Variants of a minibinder against the addiction module toxin RelE

The target is the addiction module toxin RelE from Lactobacillaceae.

Target sequence: MKVIEFDFYDWDEFEDYLGSLPDKDAAKLLAVINNIEEQGLAIAERQKWTKKLEPNLYEIRSKLASNIQRAIYFHWENNRYVITQGFTKKTQKTPKREIKKGLRRRDIYERRHHHE

Starting binder: ENLSDEDLTPEERRPSRRRLIIGLKAILNPFLEGPSAITEEIAEIATQFMRLVVRFLGSEAGFPAEDINVTPETAQSPETLDRIRDLIDKLEQ

Folding the sequences together gives this model.
């Protein structure tokens, strides 16, 4: 049962990113995404699966072993959210480059789509 | 009650189905490719994913989600591996 739903800015790119990960890390990241969709954002925030980066820009947090995966997303409409990209980082701090990429993709997505 | 994926267009449904296929293959590959320490966390991830797929498939799965309980000791058993392959095949139909 989905409480919220993640769409993808570019699913082919995200699938390629998953393919670049160790299989166990990819499975964990997908499991976290599924858990957020099923349990909702209040639970996700309490479980530290998500973190706010800027107004209407957030990150999904996943870690299995030593590698740290992130997926940036924003709220689009109703229960629909859009993942802009995923990346692996060596530290806890989200690179400014990735935040800017998420903001730009959000802007492009909002220009290409209209609310109903 | 709840909308099934059947109520969505193929485009709206494909990322959800594709995500499940990718997740199951990501679990299956390490289980097949050689000796690895299957931790409790990995077994729990496998259990969660297989249960999600069974729920997505509904009656096509052929067994209830609660029958799935992957442990480190059973993760590489022929029964577990066969179930994962069967679920992948059904998702790819």
């Amino acid at each position: 049962m989905k409480v919220i739903e993640f769409d993808f800015y570019d699913w082919d790119e995200f699938e390629d990113y998953l393919g670049s990960l160790p299989d166990k890390d990819a499975a964990k990241l997908l499991a976290v995404i599924n858990n957020i969709e099923e349990q909702g954002l209040a639970i996700a925030e309490r479980q530290k699966w998500t973190k706010k980066l800027e107004p209407n820009l957030y990150e999904i947090r996943s870690k299995l072993a030593s590698n740290i995966q992130r997926a940036i997303y924003f709220h689009w409409e109703n229960n629909r959210y859009v993942i802009t990209q995923g990346f692996t980082k060596k530290t806890q701090k989200t690179p400014k480059r990735e935040i800017k990429k998420g903001l730009r993709r959000r802007d492009i997505y909002e220009r290409r789509h209209h609310h109903e | 009650e709840n909308l099934s994926d059947e109520d969505l267009t193929p485009e709206e449904r494909r990322p959800s189905r594709r995500r499940l296929i990718i997740g199951l293959k990501a679990i299956l590959n390490p289980f097949l490719e050689g000796p690895s320490a299957i931790t409790e966390e990995i077994a729990e991830i496998a259990t969660q994913f297989m249960r999600l797929v069974v729920r997505f498939l509904g009656s096509e799965a052929g067994f209830p989600a609660e029958d799935i309980n992957v442990t480190p000791e059973t993760a590489q058993s022929p029964e577990t591996l066969d179930r994962i392959r069967d679920l992948i095949d059904k998702l790819e139909q």

Every structure and binding outcome described here comes from computation, and none from measurement.

1. The Phe49Leu variant is assessed for binding to the target and is predicted to bind far less strongly than the starting design. Phe49, on binder helix 2, rests against target Leu30 and Ala31. Leucine keeps Ala31 but trades Leu30 for target Ala27. Reaching Leu30 may matter in this version of the interface. The starting design remains the current lead.

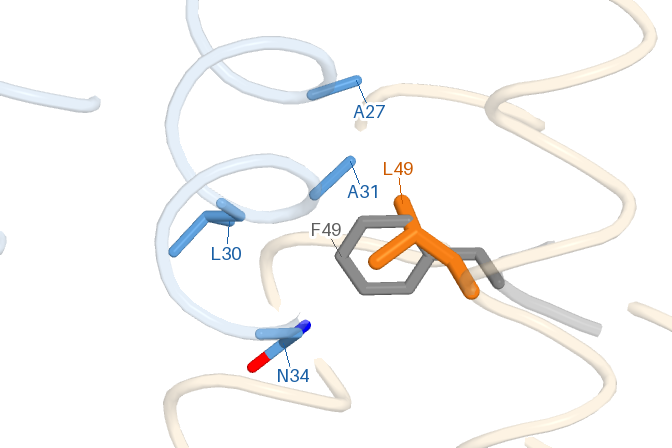
Phe49Leu, with the old side chain in gray, the new one in orange, and target Ala27, Leu30, Ala31 and Asn34 in blue. Only one of the repeated predictions is pictured each time, with dashes for its possible hydrogen bonds; the discussion ignores those that don't recur across predictions.

2. The Phe49Trp variant, modelled in complex with the target, appears to be a much weaker binder than the current lead. Tryptophan still meets target Leu30 and Ala31, but on binder helix 1, Arg18 stops packing against target Glu15 and Arg19 loses its hydrogen bond to target Asn34. The larger ring may fit only by disturbing the neighbouring helix. Phe49 stays.

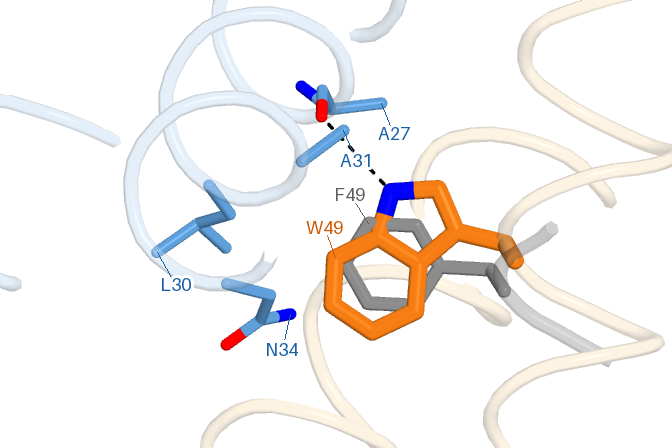
Phe49Trp beside target Ala27, Leu30, Ala31 and Asn34.

3. Here Ile27Ala + Gln48Ser lowers predicted binding. Binder position 27, on helix 1, only grazes target Ala27 before and after. On helix 2, Gln48 brushes target Ala31 and Asn35, and serine keeps just the first of these. The pose shifts, bringing binder Phe49 against target Ala27 and taking binder Pro30 off target Asp23. One or both original side chains may help seat the helices despite making little direct contact. Neither change is kept.

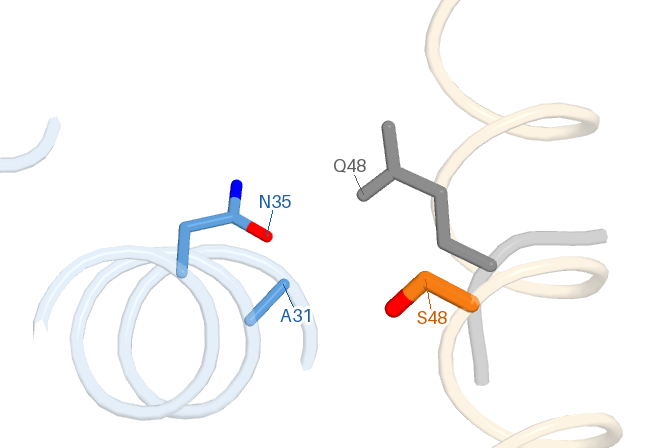
Gln48Ser with target Ala31 and Asn35.

4. If the binder takes on Ile42Ala + Phe49Tyr, its engagement with the target is expected to be severely impaired. In the current lead, Ile42 on helix 2 lies against target Lys24 and Leu64, and Phe49 against target Leu30 and Ala31. The variant cannot be placed reliably, so its contacts are unknown. Alanine removes nonpolar bulk and tyrosine brings a hydroxyl to a nonpolar patch, and either could be responsible. Both are set aside.

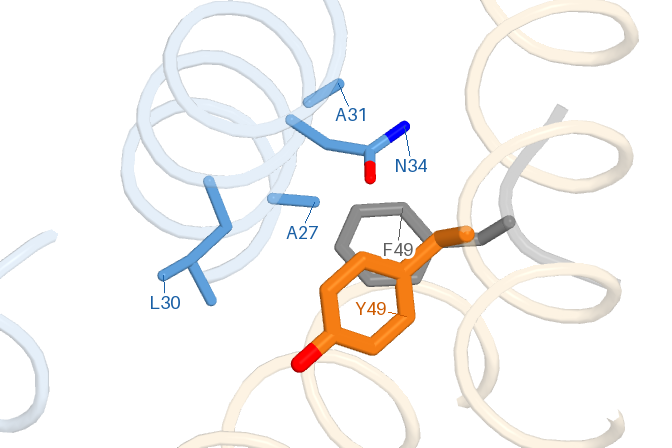
Phe49Tyr, shown with target Ala27, Leu30, Ala31 and Asn34.

5. With Ile45Gln, the predicted hold of the binder on the target loosens greatly. Ile45, on helix 2, sits against target Ala27 and Lys28, whereas the glutamine variant yields no dependable complex. An alanine methyl group and the hydrocarbon stem of a lysine make a nonpolar surface, which probably gives an amide little in return for the water it must shed. Ile45 is retained.

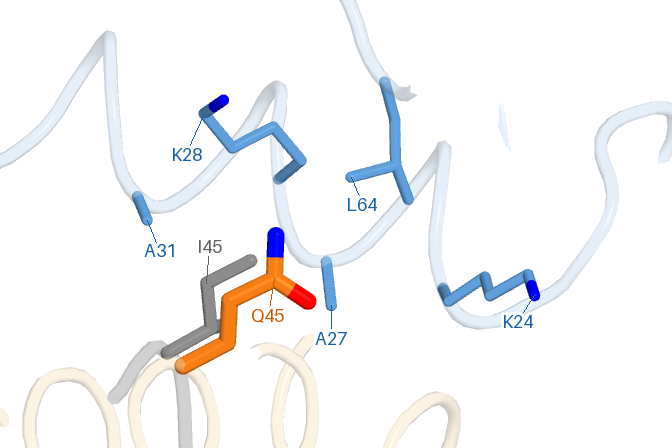
Ile45Gln with target Lys24, Ala27, Lys28, Ala31 and Leu64.

6. Model output for Arg18His: strongly impaired binding to the target. Arg18, on helix 1, lies along target Trp11 and Glu15 and forms a salt bridge with the glutamate. Histidine hardly reaches either, and binder Ala26, Pro30 and Ile42 lose their respective contacts with target Ala27, Lys24 and Leu64. Shorter and mostly uncharged at neutral pH, histidine seems unable to replace arginine's reach and charge. The current lead stands.

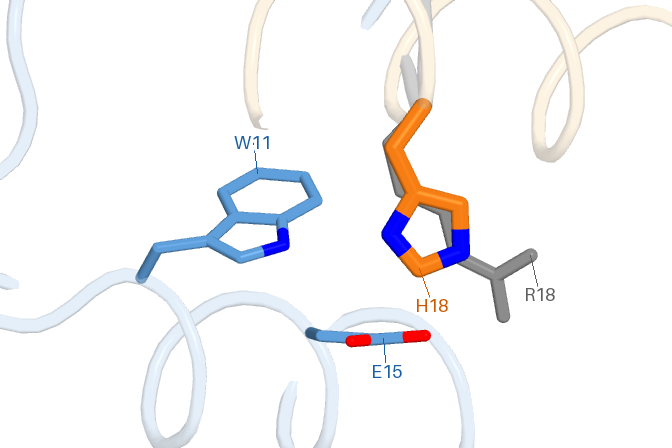
Arg18His next to target Trp11 and Glu15.

7. Assessed for binding to the target, the Glu1Asn + Pro15Ile variant is predicted to bind more strongly than the current lead. Neither original residue has a lasting target contact. Now Asn1, in the N-terminal loop, makes a backbone hydrogen bond to target Asn79, and Ile15, on helix 1, settles against target Phe8 and Trp11. Binder Glu12 gains a salt bridge with target Arg80 while approaching the like-charged Glu5 and Asp7, and binder Arg18 loses its packing against target Glu15 but keeps that salt bridge. Isoleucine plausibly suits both the aromatic patch and the helix better than proline, though this variant alone cannot divide the credit. It becomes the current lead, carrying both changes forward.

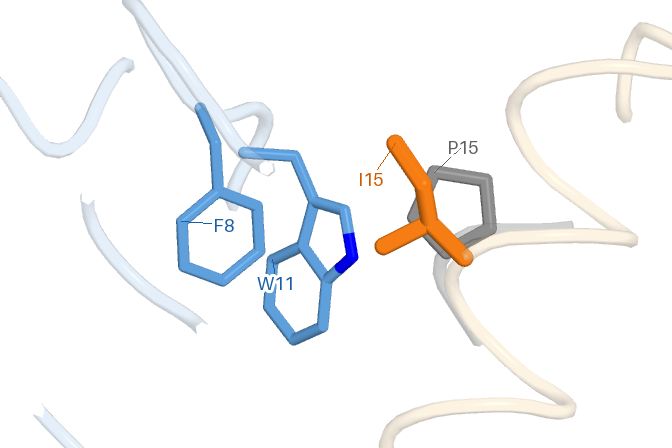
Pro15Ile with target Phe8 and Trp11.

8. Modelled with the target, the Ile15Ala variant is seemingly a weaker binder than the current lead. Alanine keeps the contact with target Trp11 but loses Phe8, and a new contact between binder Leu3 and target Asn79 does not compensate. Since alanine is an excellent helix former, this single change suggests that isoleucine contributes by covering both aromatic rings, beyond any benefit of removing proline. Ile15 stays.

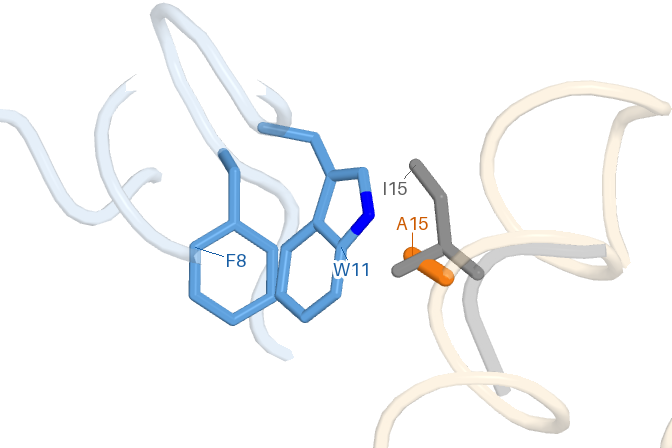
Ile15Ala with target Phe8 and Trp11.

9. Here Arg19Phe sharply lowers computed binding. Arg19, on helix 1, leans on target Phe8 and Trp11, hydrogen-bonds to Asn34 and forms a salt bridge with Glu37, although it also lies near the positive target Lys2. No trustworthy pose emerges with phenylalanine. A ring might suit the aromatic neighbours, but it can supply neither polar interaction, which probably outweighs any relief of charge repulsion. The change is dropped.

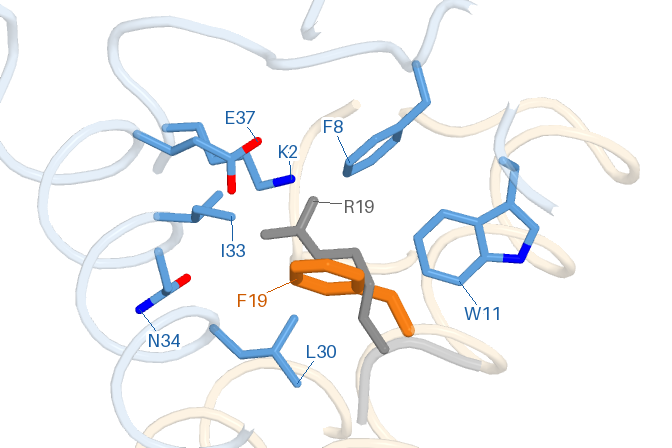
Arg19Phe among target Lys2, Phe8, Trp11, Leu30, Ile33, Asn34 and Glu37.

10. If the binder takes on Asn1Ser + Phe49Leu, its engagement with the target is expected to be roughly preserved. Ser1 keeps the hydrogen bond to target Asn79, as a backbone interaction readily allows. Leu49 again exchanges target Leu30 for Ala27. Binder Leu3, Leu8 and Glu12 gain packing against target Asn79, Glu5 and Asp7, respectively, while binder Asn29 loses a hydrogen bond to target Asp23 and binder Ile45 leaves target Ala31. Phe49Leu was very costly in variant 1, so its effect appears to depend on context. The added contacts around the binder's N-terminal end may cushion it, or Ser1 may offset it. The current lead is unchanged.

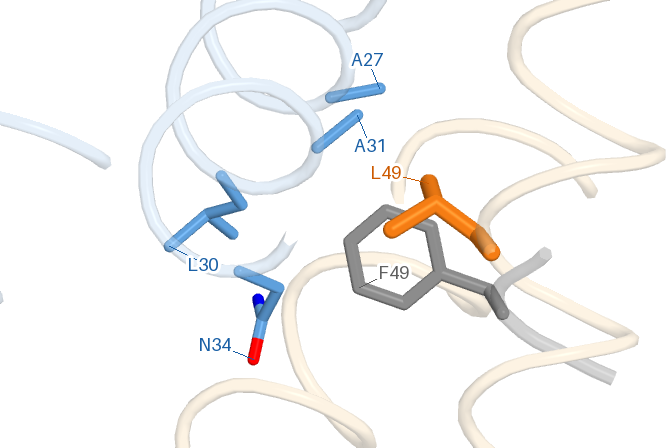
Phe49Leu alongside target Ala27, Leu30, Ala31 and Asn34.

11. With Glu60Gly, the modelled hold of the binder on the target is essentially unchanged. Position 60 lies in a binder loop and has no persistent target contact with either residue. Removing a charge and adding flexibility there apparently matters little to the interface. The change is not carried forward.

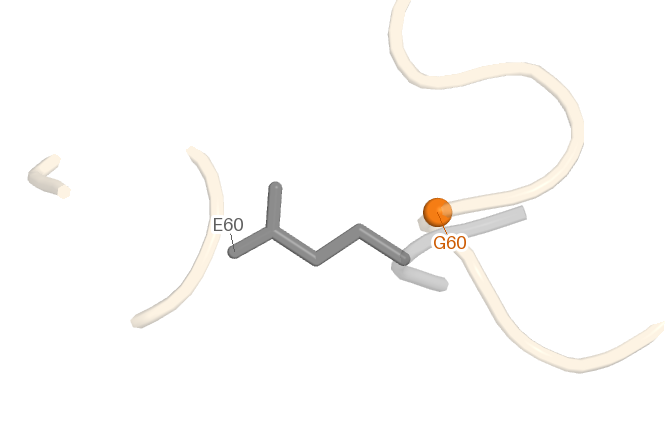
Glu60Gly, with no target residue near enough to draw.

12. Model output for Arg18Lys + Glu41Tyr: greatly impaired binding to the target. In the current lead, Arg18 rests on target Trp11 and pairs with Glu15, while Glu41, on helix 2, pairs with target Lys28 and touches Leu64. The variant's placement is too uncertain to read contacts from. Lysine keeps the positive charge but lacks arginine's flat guanidinium group, and tyrosine cannot form the salt bridge to Lys28. Either loss, or both, could account for the result, and neither change is kept.

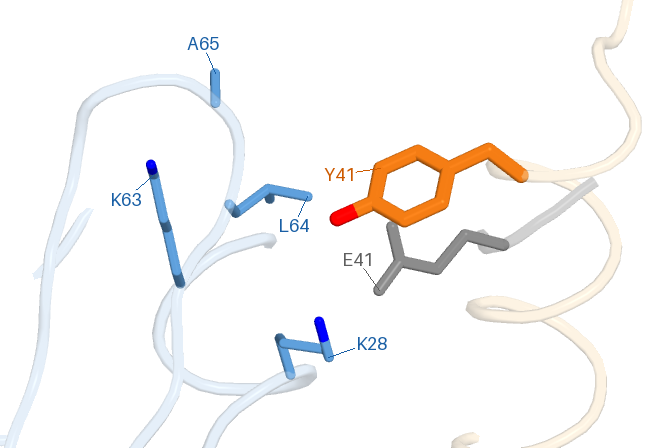
Glu41Tyr with target Lys28, Lys63, Leu64 and Ala65.

13. When its binding is assessed, the Glu12Asp variant is predicted to bind about as strongly as the current lead. At this helix 1 position, both acids form a salt bridge with target Arg80 and sit near the negative target Glu5 and Asp7. Shortening the side chain seems to leave the balance of attraction and repulsion intact. Glu12 remains.

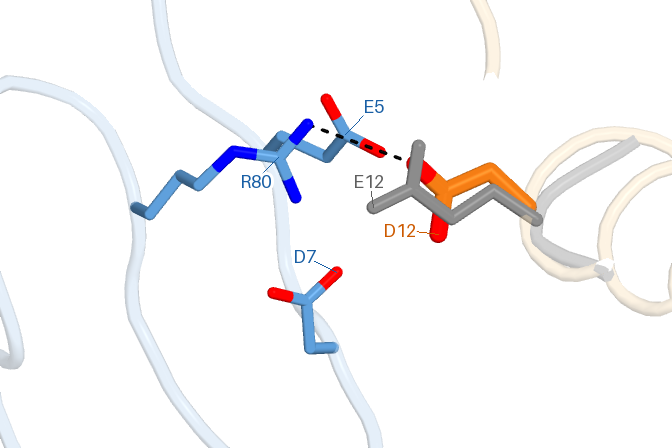
Glu12Asp near target Glu5, Asp7 and Arg80.

14. The Arg18Tyr variant, modelled in complex with the target, looks to be a far weaker binder than the current lead. Tyrosine still lies against target Trp11, but the salt bridge to Glu15 is gone. Binder Ile22, Ala26 and Ile45 also lose their respective contacts with target Leu18, Ala27 and Ala31. New packing of binder Leu3 against target Val3 and Asn79, and of binder Leu8 against target Glu5, does not make up the difference. Together with Arg18His, this suggests that covering Trp11 is insufficient without the charge pair. Arg18 stays.

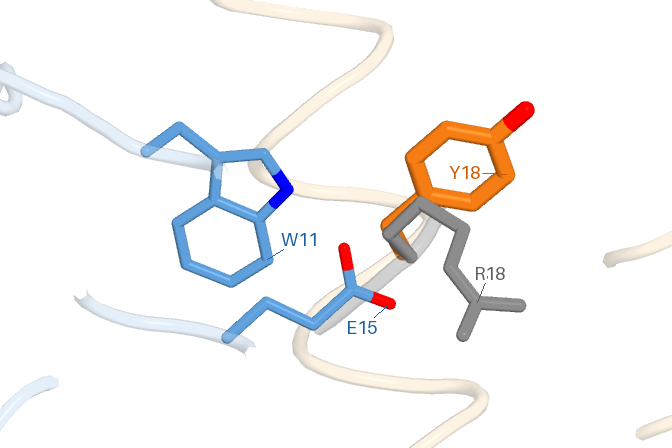
Arg18Tyr beside target Trp11 and Glu15.

15. Here Leu3Glu + Glu12Thr keeps predicted binding about steady. Leu3, in the N-terminal loop, shares a backbone-to-backbone hydrogen bond with target Lys2 and rests against Glu5, whereas Glu3 finds no stable contact. Thr12 only skims target Asp7, giving up both the salt bridge to Arg80 and the repulsion from Glu5 and Asp7. These contacts may be worth little, or the losses and the relief may cancel. The current lead is retained.

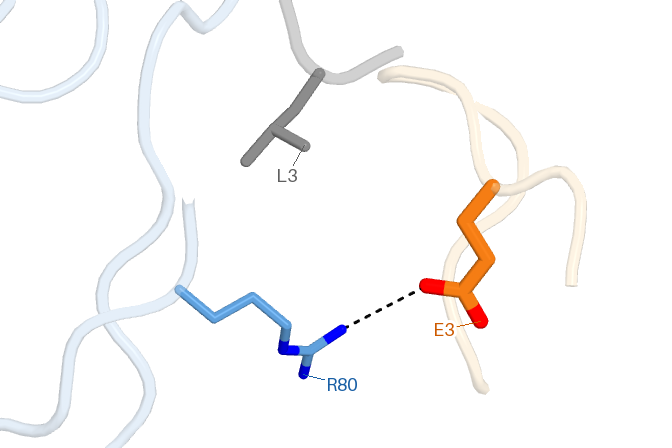
Leu3Glu with target Arg80, the old binder overlaid on the new pose.

16. If the binder takes on Pro30Ile, its engagement with the target is expected to be enhanced. Binder position 30, on helix 1, contacts target Asp23 and Lys24 with either residue. Elsewhere, binder Ala26 loses target Ala27 and binder Ile42 loses target Leu64, so the contacts do not explain the gain. Replacing proline restores a backbone amide hydrogen and may steady the helix, or isoleucine may fit the same surface more closely. This variant becomes the current lead.

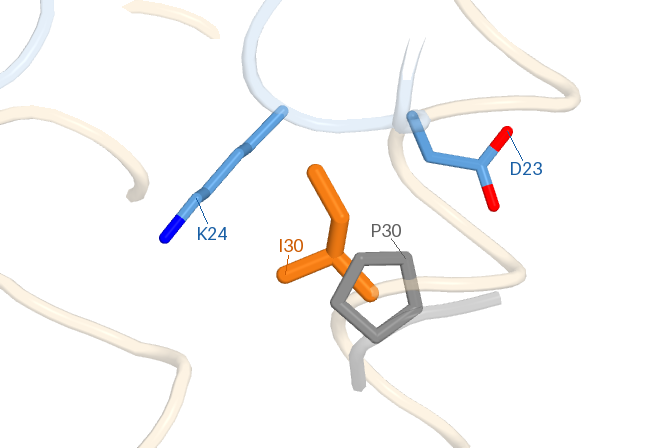
Pro30Ile with target Asp23 and Lys24.

17. With Glu12Ile, the computed hold of the binder on the target stays about the same. Isoleucine lies against target Asp7, replacing glutamate's attraction to Arg80 and its repulsion from Glu5 and Asp7. Binder Leu3 also stops packing against target Lys2. As with threonine, losing the salt bridge has no clear cost, perhaps because the nearby acids already offset it. The change is not adopted.

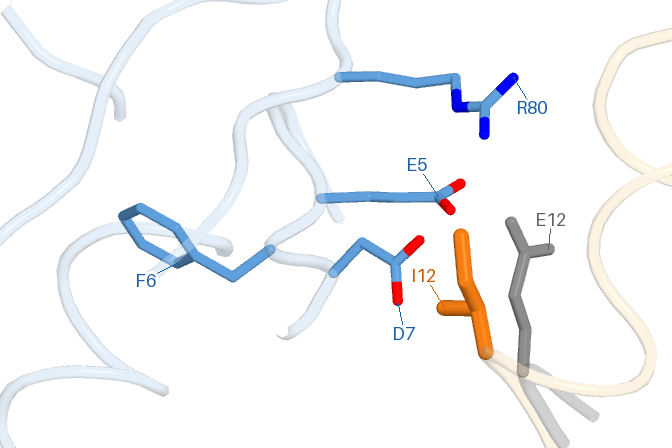
Glu12Ile among target Glu5, Phe6, Asp7 and Arg80.

18. Model output for Glu6Leu + Ser16Asn: essentially unaltered binding to the target. Loop residue Glu6 has no regular partner, but Leu6 nestles against target Lys2, Val3, Ile4, Glu5 and Asn79. On helix 1, Ser16 scarcely meets target Lys2, while Asn16 hydrogen-bonds to both Lys2 and Glu5. Binder Asp7 adds a backbone hydrogen bond to target Arg80, and binder Leu8 and Glu12 gain packing against target Glu5 and Asp7, respectively. The added contacts do not explain the flat outcome, though ordering a flexible loop may cost about as much as they return. Neither change is kept.

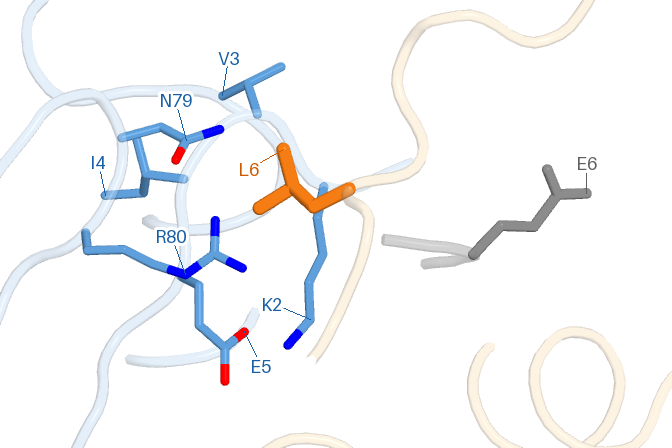
Glu6Leu with target Lys2, Val3, Ile4, Glu5, Asn79 and Arg80, the old binder overlaid on the new pose.

The best design overall is variant 16, which carries Glu1Asn + Pro15Ile + Pro30Ile. It is predicted to bind far better than the starting design, and its interface is modelled with confidence.

Final binder: NNLSDEDLTPEERRISRRRLIIGLKAILNIFLEGPSAITEEIAEIATQFMRLVVRFLGSEAGFPAEDINVTPETAQSPETLDRIRDLIDKLEQ

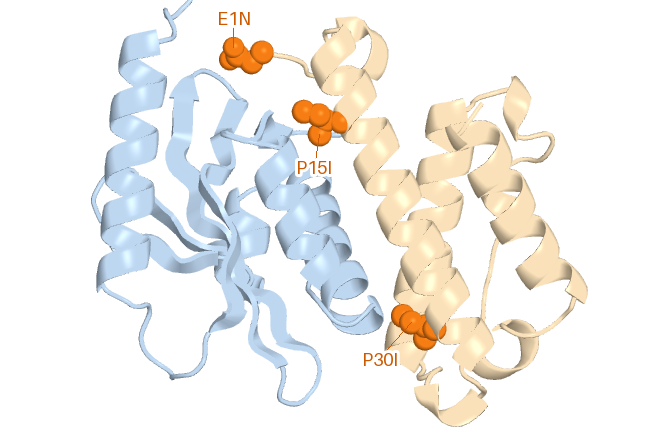
The whole final complex, with the target in pale blue, the binder in pale orange and the side chains that differ from the start as orange spheres.

On helix 1, the predictions favor covering target Phe8 and Trp11 while pairing with the acids around them. Binder position 15 does best with a substantial nonpolar side chain, isoleucine reaching both rings where alanine reaches one. Arg18 and Arg19 combine packing on this patch with salt bridges to target Glu15 and Glu37, and every variant replacing either is predicted to bind far more weakly. Binder Ile22, never varied, extends the nonpolar surface to target Leu18 and Leu30. At binder position 30, facing target Asp23 and Lys24, isoleucine is preferred to proline.

On helix 2, the predictions favor nonpolar side chains along the target helix from Lys24 to Ala31. Binder Ile45 is strongly preferred to glutamine. Phenylalanine is the safest choice at position 49, where tryptophan fares badly and leucine is tolerated in only one of the settings tried. Binder Ile42 and the salt bridge from binder Glu41 to target Lys28 seem worth keeping, although neither position is changed on its own.

Binder positions 12 and 60 accept the replacements tried, and extra contacts from the N-terminal loop do not reliably raise predicted binding. The changes to avoid, by these predictions, are trading the interface arginines for rings, shrinking Ile15, and adding polarity or excess bulk to the nonpolar face of helix 2.